Researcher: The target is an HdeA/HdeB family protein from Thauera: MKIRPFVCSLALCLGLSAPNAGAEPAQGDEMERARCSGIIDLFVAADPALEKDEQALAAAQDRAYVFLMWAHGYLSGRDGIDFARRPLNQDGITALVGEIYAVCRNDEARLFLDAVKEIR

The starting nanobody is: DVQLVESGGGLVQAGGSLRLSCAASGFDLSKSHVYWGRQAPGKGREWVSDIFRPTGIAYYASSVKGRFTISRDNAKNTLYLQMNNLKPEDTALYYCVKADRSGGVKSEVWGQGTQVTVSS

A model of the two together, with the target as the first chain:
Amino acid sequence: MKIRPFVCSLALCLGLSAPNAGAEPAQGDEMERARCSGIIDLFVAADPALEKDEQALAAAQDRAYVFLMWAHGYLSGRDGIDFARRPLNQDGITALVGEIYAVCRNDEARLFLDAVKEIR
Amino acid sequence: DVQLVESGGGLVQAGGSLRLSCAASGFDLSKSHVYWGRQAPGKGREWVSDIFRPTGIAYYASSVKGRFTISRDNAKNTLYLQMNNLKPEDTALYYCVKADRSGGVKSEVWGQGTQVTVSS
């Protein structure tokens, strides 16, 4: 798919920007070491309103997508698969970004993996 | 030059209310990552509230949720914090922070702060 939206919010772009051949999969030790401050920085870097360099924006969005899909998978495994509760569309991704931010913002030094466990 | 000026602090009895302002100049508040923080005597700095740019939603530290309300006036380039039902533990220097998170390099610009003192 090669059609890209003209203007895209973080959640919209992530939903439309499927992983491609140039995107790196999440590195295991990167995921294990990622702290909430880095995840917040990544979500900010993935915002087209703030980042104007298309290559840097796309790279940040691809990396954010990996963290978001991992978190979605973890929560679905913990709570049971429920696409009505956690849709894989633009609104659902925006809601997930917000859930991660809500937990991470209170303690930016904590590990991302520990923060995701607190999402209800 | 980037500048943040807080105002609206003062002495108030427990249960009272105050409204803080953070006037921004030298940048567009609506396109930046700016948050309210506070520092109580003898304690570290604590994030209090922001409007997270990627979601557009307001977030709060658990200690103030339900009592504080953040808002933004884009025409005045000003961020507000309405503080209701104030408690002695809310006594702190309140400040706003512009965080530059681009390029993986994080820097912060701090306001001078406004003192809030809550007597019992």

Modeller: However plausible they seem, all structures and binding effects here are computed, not measured.

Researcher: Numbering each chain sequentially, the first trial puts leucine in place of Phe52, in the binder's CDR2 loop. What happens?

Modeller: Phe52 rests against the target's helical residues Phe43 and Tyr101. With leucine, predicted binding is much weaker, and no reliable pose emerges. This patch may need a broad, flat ring.

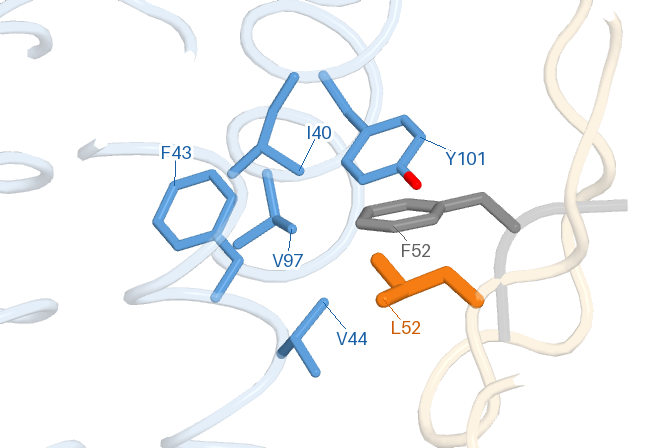
Leucine in place of binder Phe52 near target Phe43 and Tyr101, with the old side chain gray, the new one orange and target residues blue. Throughout, dashed lines are the polar contacts of just the one model drawn; the text counts only contacts that most of the models share.

Researcher: What about lysine in place of Arg53, next along CDR2?

Modeller: Arg53 lies against the target loop residues Asp47, Ala49 and Leu50, forming a salt bridge with Asp47. Predicted binding is weaker. Lysine keeps only the Leu50 contact, although binder Phe52 gains one with target Ile40. Positive charge alone seems insufficient without arginine's reach and forked tip.

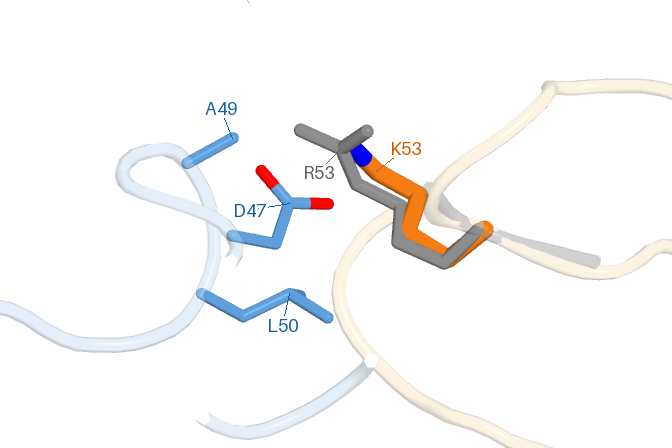
Lysine in place of binder Arg53, with target Asp47, Ala49 and Leu50.

Researcher: And lysine in place of Asp50 in CDR2?

Modeller: Asp50 touches and hydrogen-bonds to target Tyr101, and forms a salt bridge with target Arg105. The edit makes predicted binding far weaker. The pose is uncertain, but a positive charge facing Arg105 would probably be repelled.

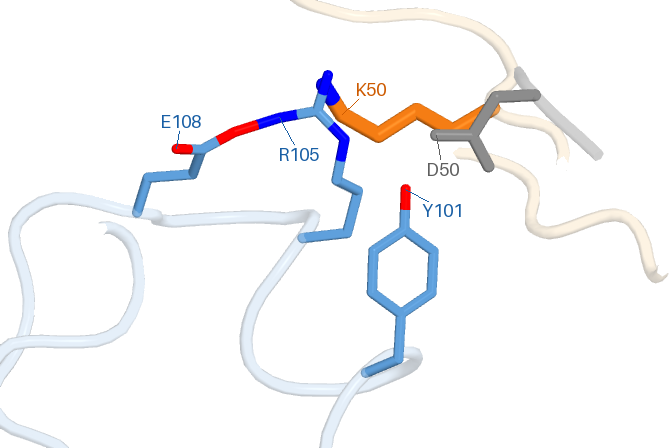
Lysine in place of binder Asp50, overlaid on the parent's pose, with target Tyr101 and Arg105.

Researcher: How does isoleucine in place of binder Phe52 fare?

Modeller: It removes the ring lying against target Phe43 and Tyr101, and predicted binding is much weaker. There is no dependable pose. As with leucine, hydrophobicity apparently cannot substitute for aromatic shape.

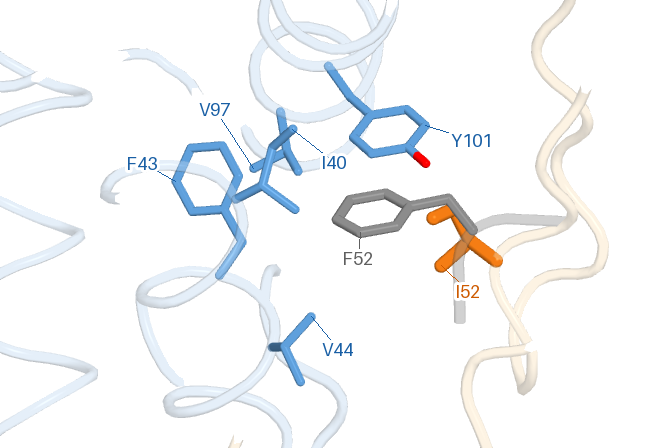
Isoleucine in place of binder Phe52, overlaid on the parent's pose, with target Phe43 and Tyr101.

Researcher: What does isoleucine in place of Thr55 do?

Modeller: This CDR2 threonine sits against Thr94 and Val97 on a target helix. Predicted binding becomes far weaker, with no trustworthy placement. The added bulk or the lost hydroxyl could be responsible.

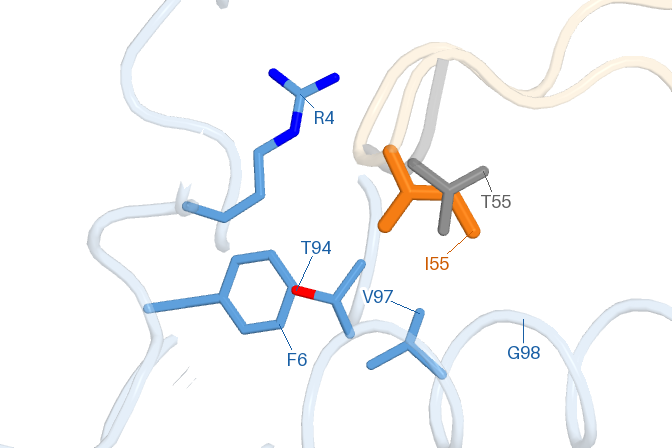
Isoleucine in place of binder Thr55, with target Thr94 and Val97.

Researcher: Suppose the binder has methionine in place of Phe52?

Modeller: The ring's contacts with target Phe43 and Tyr101 are again at stake. Much weaker binding is predicted, and the pose is unresolved. A flexible chain presumably cannot reproduce the ring's rigid face.

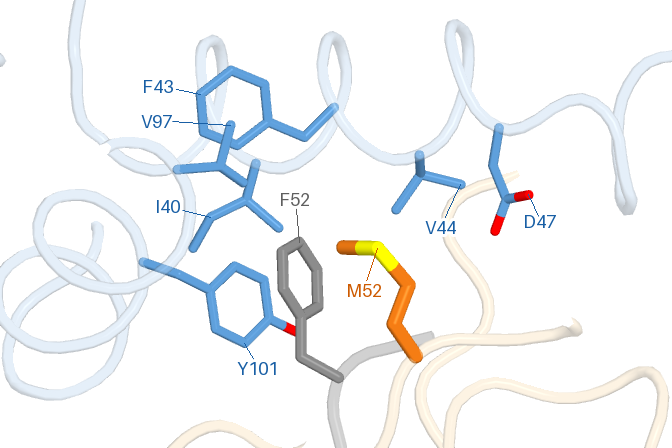
Methionine in place of binder Phe52, with target Phe43 and Tyr101.

Researcher: And phenylalanine in place of binder Arg53?

Modeller: The arginine pairs with target Asp47 and leans on Ala49 and Leu50. Predicted binding is far weaker with phenylalanine. No convincing pose appears, perhaps because an uncharged ring cannot partner the aspartate.

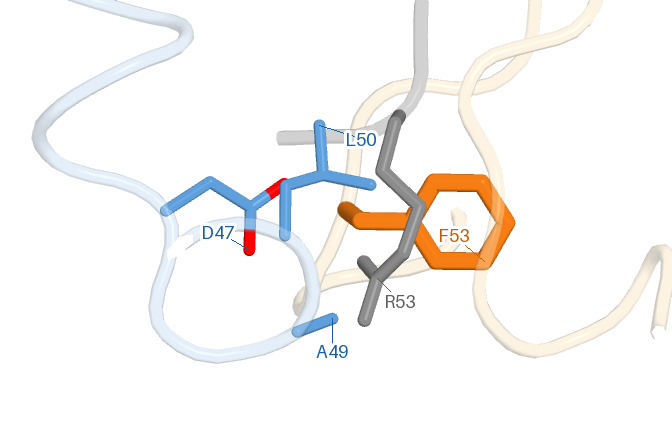
Phenylalanine in place of binder Arg53, with target Asp47, Ala49 and Leu50.

Researcher: What comes of leucine in place of binder Asp50?

Modeller: The aspartate links to target Tyr101 and Arg105. Without it, predicted binding is much weaker and the placement unreliable. Leucine is similarly branched but can form neither polar link, which likely explains the loss.

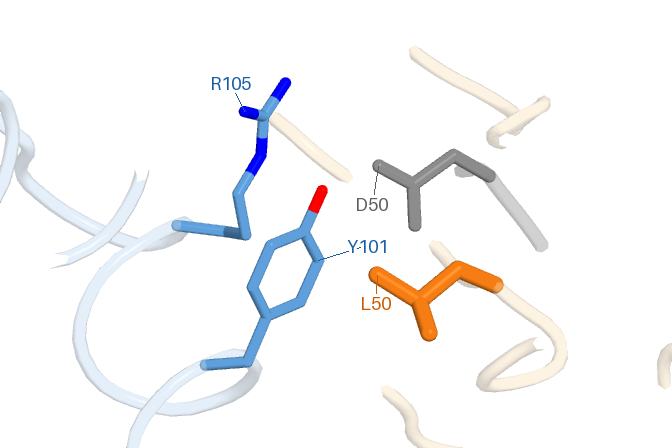
Leucine in place of binder Asp50, with target Tyr101 and Arg105.

Researcher: How about threonine in place of Pro54 in CDR2?

Modeller: Pro54 only grazes target Phe43 and Asp47. Predicted binding comes out far weaker, without a credible pose. Such light contacts do not explain this, though proline may hold the loop in shape.

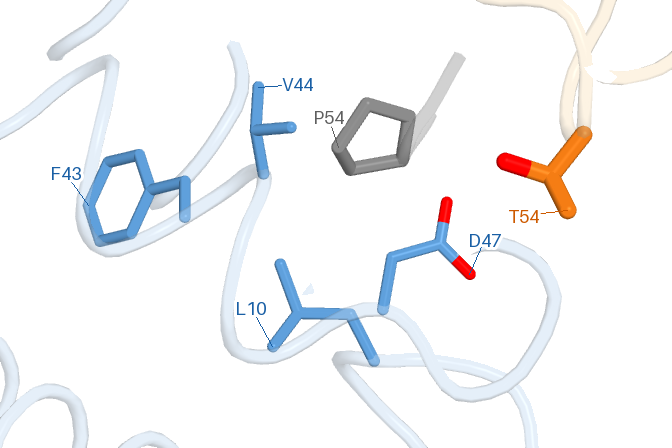
Threonine in place of binder Pro54, overlaid on the parent's pose, with target Phe43 and Asp47.

Researcher: In CDR3, what does valine in place of Ala99 do?

Modeller: Ala99 has no consistent contact with the target. Predicted binding is stronger, so valine enters the parent sequence. It brushes target Val44 and Leu50, while binder His33 gains contact with Val44. The extra methyl groups may fill a gap and support that neighbour.

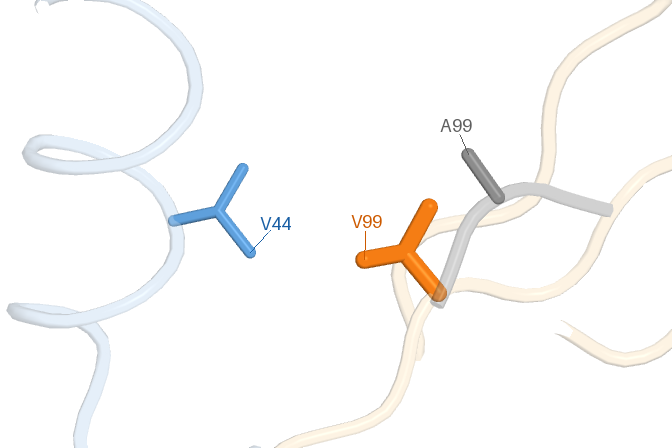
Valine in place of binder Ala99, with target Val44.

Researcher: On that parent sequence, what about valine in place of Pro54?

Modeller: Here the binder's proline lightly touches target Asp47 and Thr94. Valine leaves predicted binding much weaker and the pose undetermined. As with threonine, the loop may miss proline's backbone constraint or tolerate branching poorly.

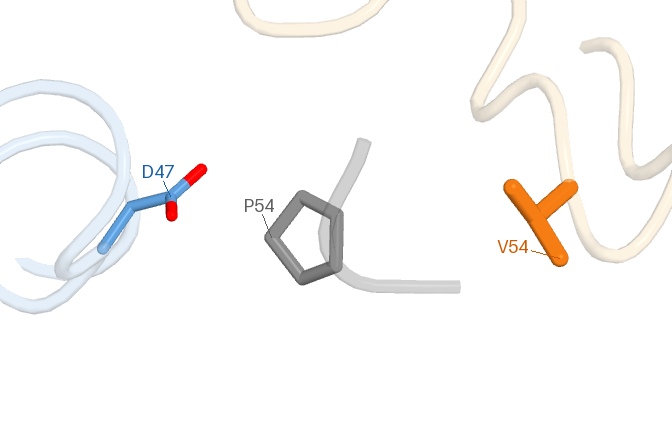
Valine in place of binder Pro54, overlaid on the parent's pose, with target Asp47.

Researcher: And leucine in place of Lys31, in CDR1?

Modeller: Lys31 skims target Ala49 and Leu50. Predicted binding is essentially unchanged, and lysine stays. Leucine skims the same pair, while binder His33 loses contact with Leu50. The position seems peripheral.

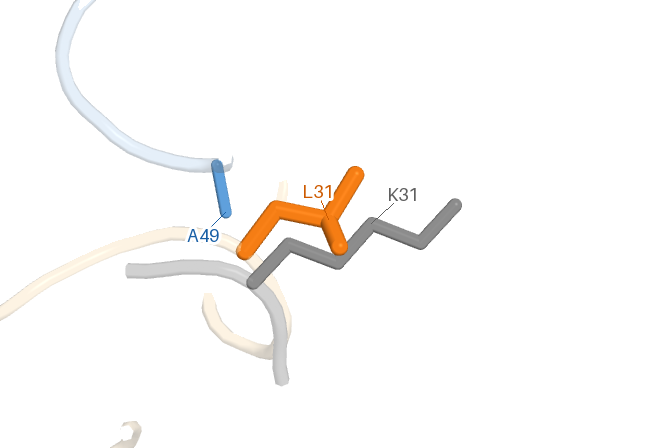
Leucine in place of binder Lys31, with target Ala49.

Researcher: What happens with asparagine in place of binder Arg53?

Modeller: In this parent, arginine bridges to target Asp47 and contacts Ala49. Far weaker binding is predicted. Asparagine hardly reaches Asp47, probably being too short as well as neutral. Binder Phe52 gains contact with target Val97, but hydrogen bonds vanish from binder Tyr60 and Ser62 to target Asn106, and from binder Gly103 to target Glu51.

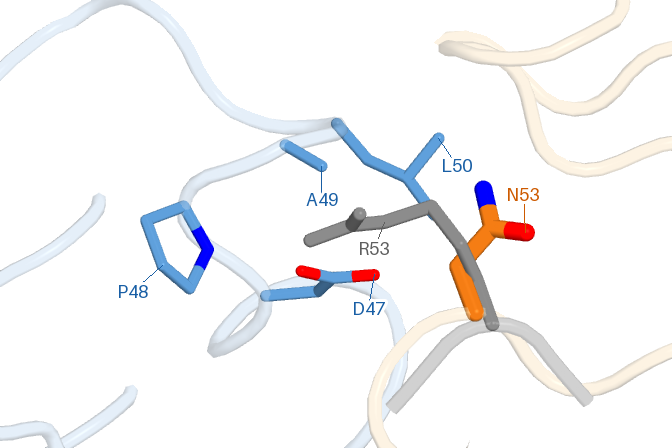
Asparagine in place of binder Arg53, with target Asp47 and Ala49.

Researcher: How does tyrosine in place of binder Phe52 compare?

Modeller: Phe52 currently rests on target Tyr101. Predicted binding is weaker, so phenylalanine remains. Tyrosine contacts target Phe43, Val97 and Tyr101, and binder Tyr59 gains a hydrogen bond to the backbone of target Gly98. However, binder His33 loses target Leu50, and the backbones of binder Tyr60 and Ser62 lose their hydrogen bonds to target Asn106. Accommodating the hydroxyl may shift the binder at a cost elsewhere.

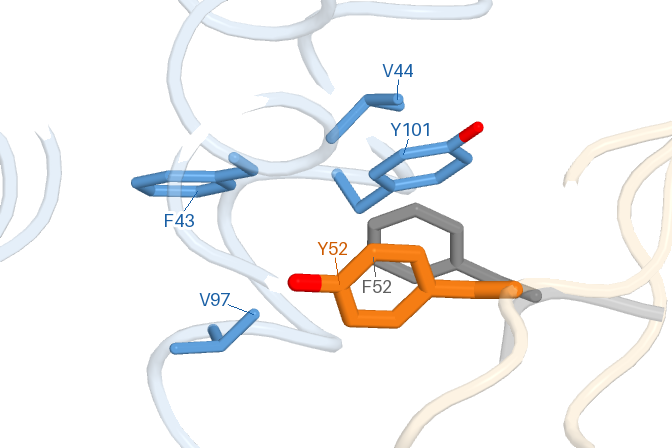
Tyrosine in place of binder Phe52, with target Phe43, Val97 and Tyr101.

Researcher: What about phenylalanine in place of His33, in CDR1?

Modeller: His33 contacts target Val44, Asp47 and Leu50, with a hydrogen bond to Asp47. The edit gives stronger predicted binding and joins Val99 in the parent sequence. Phenylalanine keeps only the Val44 and Leu50 contacts. A nonpolar ring probably suits that pair well enough to outweigh the lost bond.

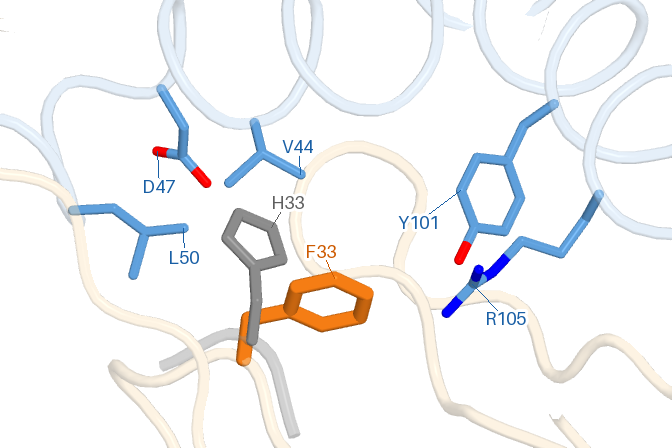
Phenylalanine in place of binder His33, with target Val44, Asp47 and Leu50.

Researcher: And glutamate in place of binder Asp50?

Modeller: Asp50 still bonds to target Tyr101 and Arg105. Predicted binding is much weaker, with no reliable pose. Since the charge is preserved, the extra methylene probably misplaces the carboxylate.

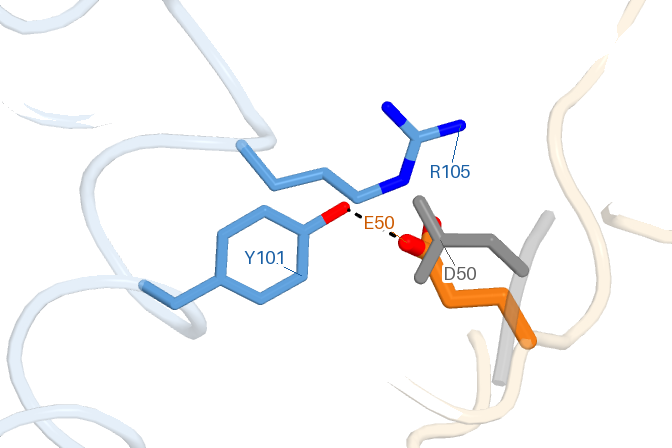
Glutamate in place of binder Asp50, with target Tyr101 and Arg105.

Researcher: What does tyrosine in place of Arg101 do, in the binder's CDR3?

Modeller: Arg101 lies against Val44 and Ala45 on a target helix. Stronger binding is predicted, and the edit is kept. Tyrosine retains both contacts, adds target Glu51 and hydrogen-bonds to the backbone of target Asp41. Its own backbone bonds to that of target Leu50, and binder Phe52 gains target Val97. A ring with a polar tip seems suited to this nonpolar patch bordered by accessible backbone.

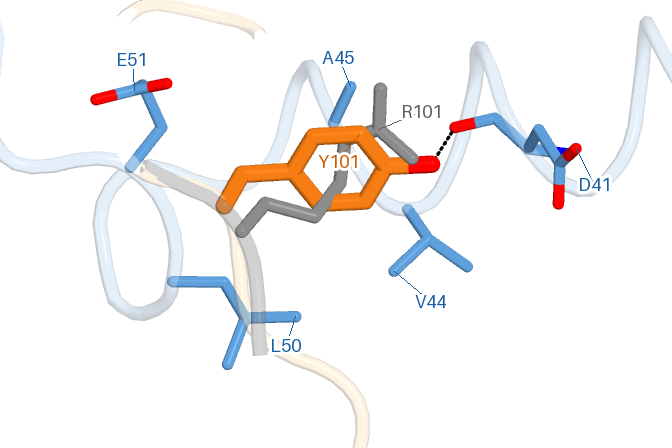
Tyrosine in place of binder Arg101, with target Asp41, Val44, Ala45, Leu50 and Glu51.

Researcher: Which design ranks highest overall?

Modeller: The one with phenylalanine in place of His33, valine in place of Ala99 and tyrosine in place of Arg101. Its predicted binding is far stronger than the starting design's, and its interface is modelled with confidence.

Its sequence is: DVQLVESGGGLVQAGGSLRLSCAASGFDLSKSFVYWGRQAPGKGREWVSDIFRPTGIAYYASSVKGRFTISRDNAKNTLYLQMNNLKPEDTALYYCVKVDYSGGVKSEVWGQGTQVTVSS

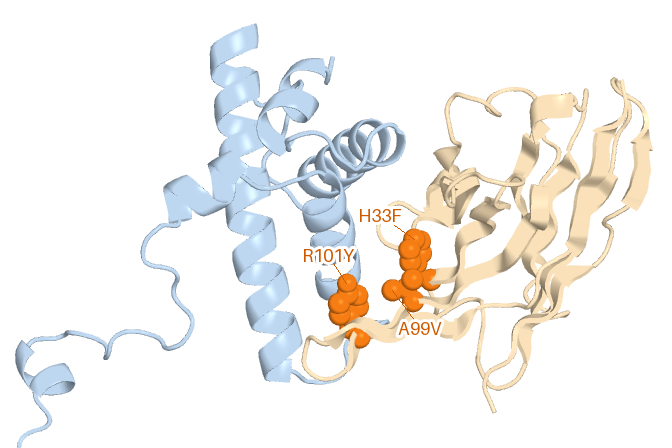
The whole final complex, with the target pale blue, the binder pale orange and the side chains that differ from the start as orange spheres.

Researcher: So what does this target want from a binder?

Modeller: The predictions favor a precisely fitted CDR2: aspartate at 50 for target Tyr101 and Arg105, phenylalanine at 52 against target Val97 and Tyr101, and arginine at 53 for target Asp47. Around target Val44 and Leu50 they favor nonpolar bulk, supplied by the binder's Phe33, Val99 and Tyr101, the last also bonding to the target's backbone.

Other modelled contacts come from positions these trials leave untested. Binder Trp47 meets target Arg105, binder Tyr59 covers target Gly98, Tyr101 and Ala102, and binder Ser62 bonds to target Asn106. In CDR3, the Gly103 and Gly104 backbones bond to target Glu51, and Lys106 pairs with target Asp41.

The predictions argue against removing the binder's ring at 52, removing the charge at 50 or 53, replacing Pro54, or putting isoleucine at 55. Even glutamate at 50, tyrosine at 52 and lysine at 53 weaken predicted binding, so this loop appears to need particular lengths and shapes as well as matching chemistry.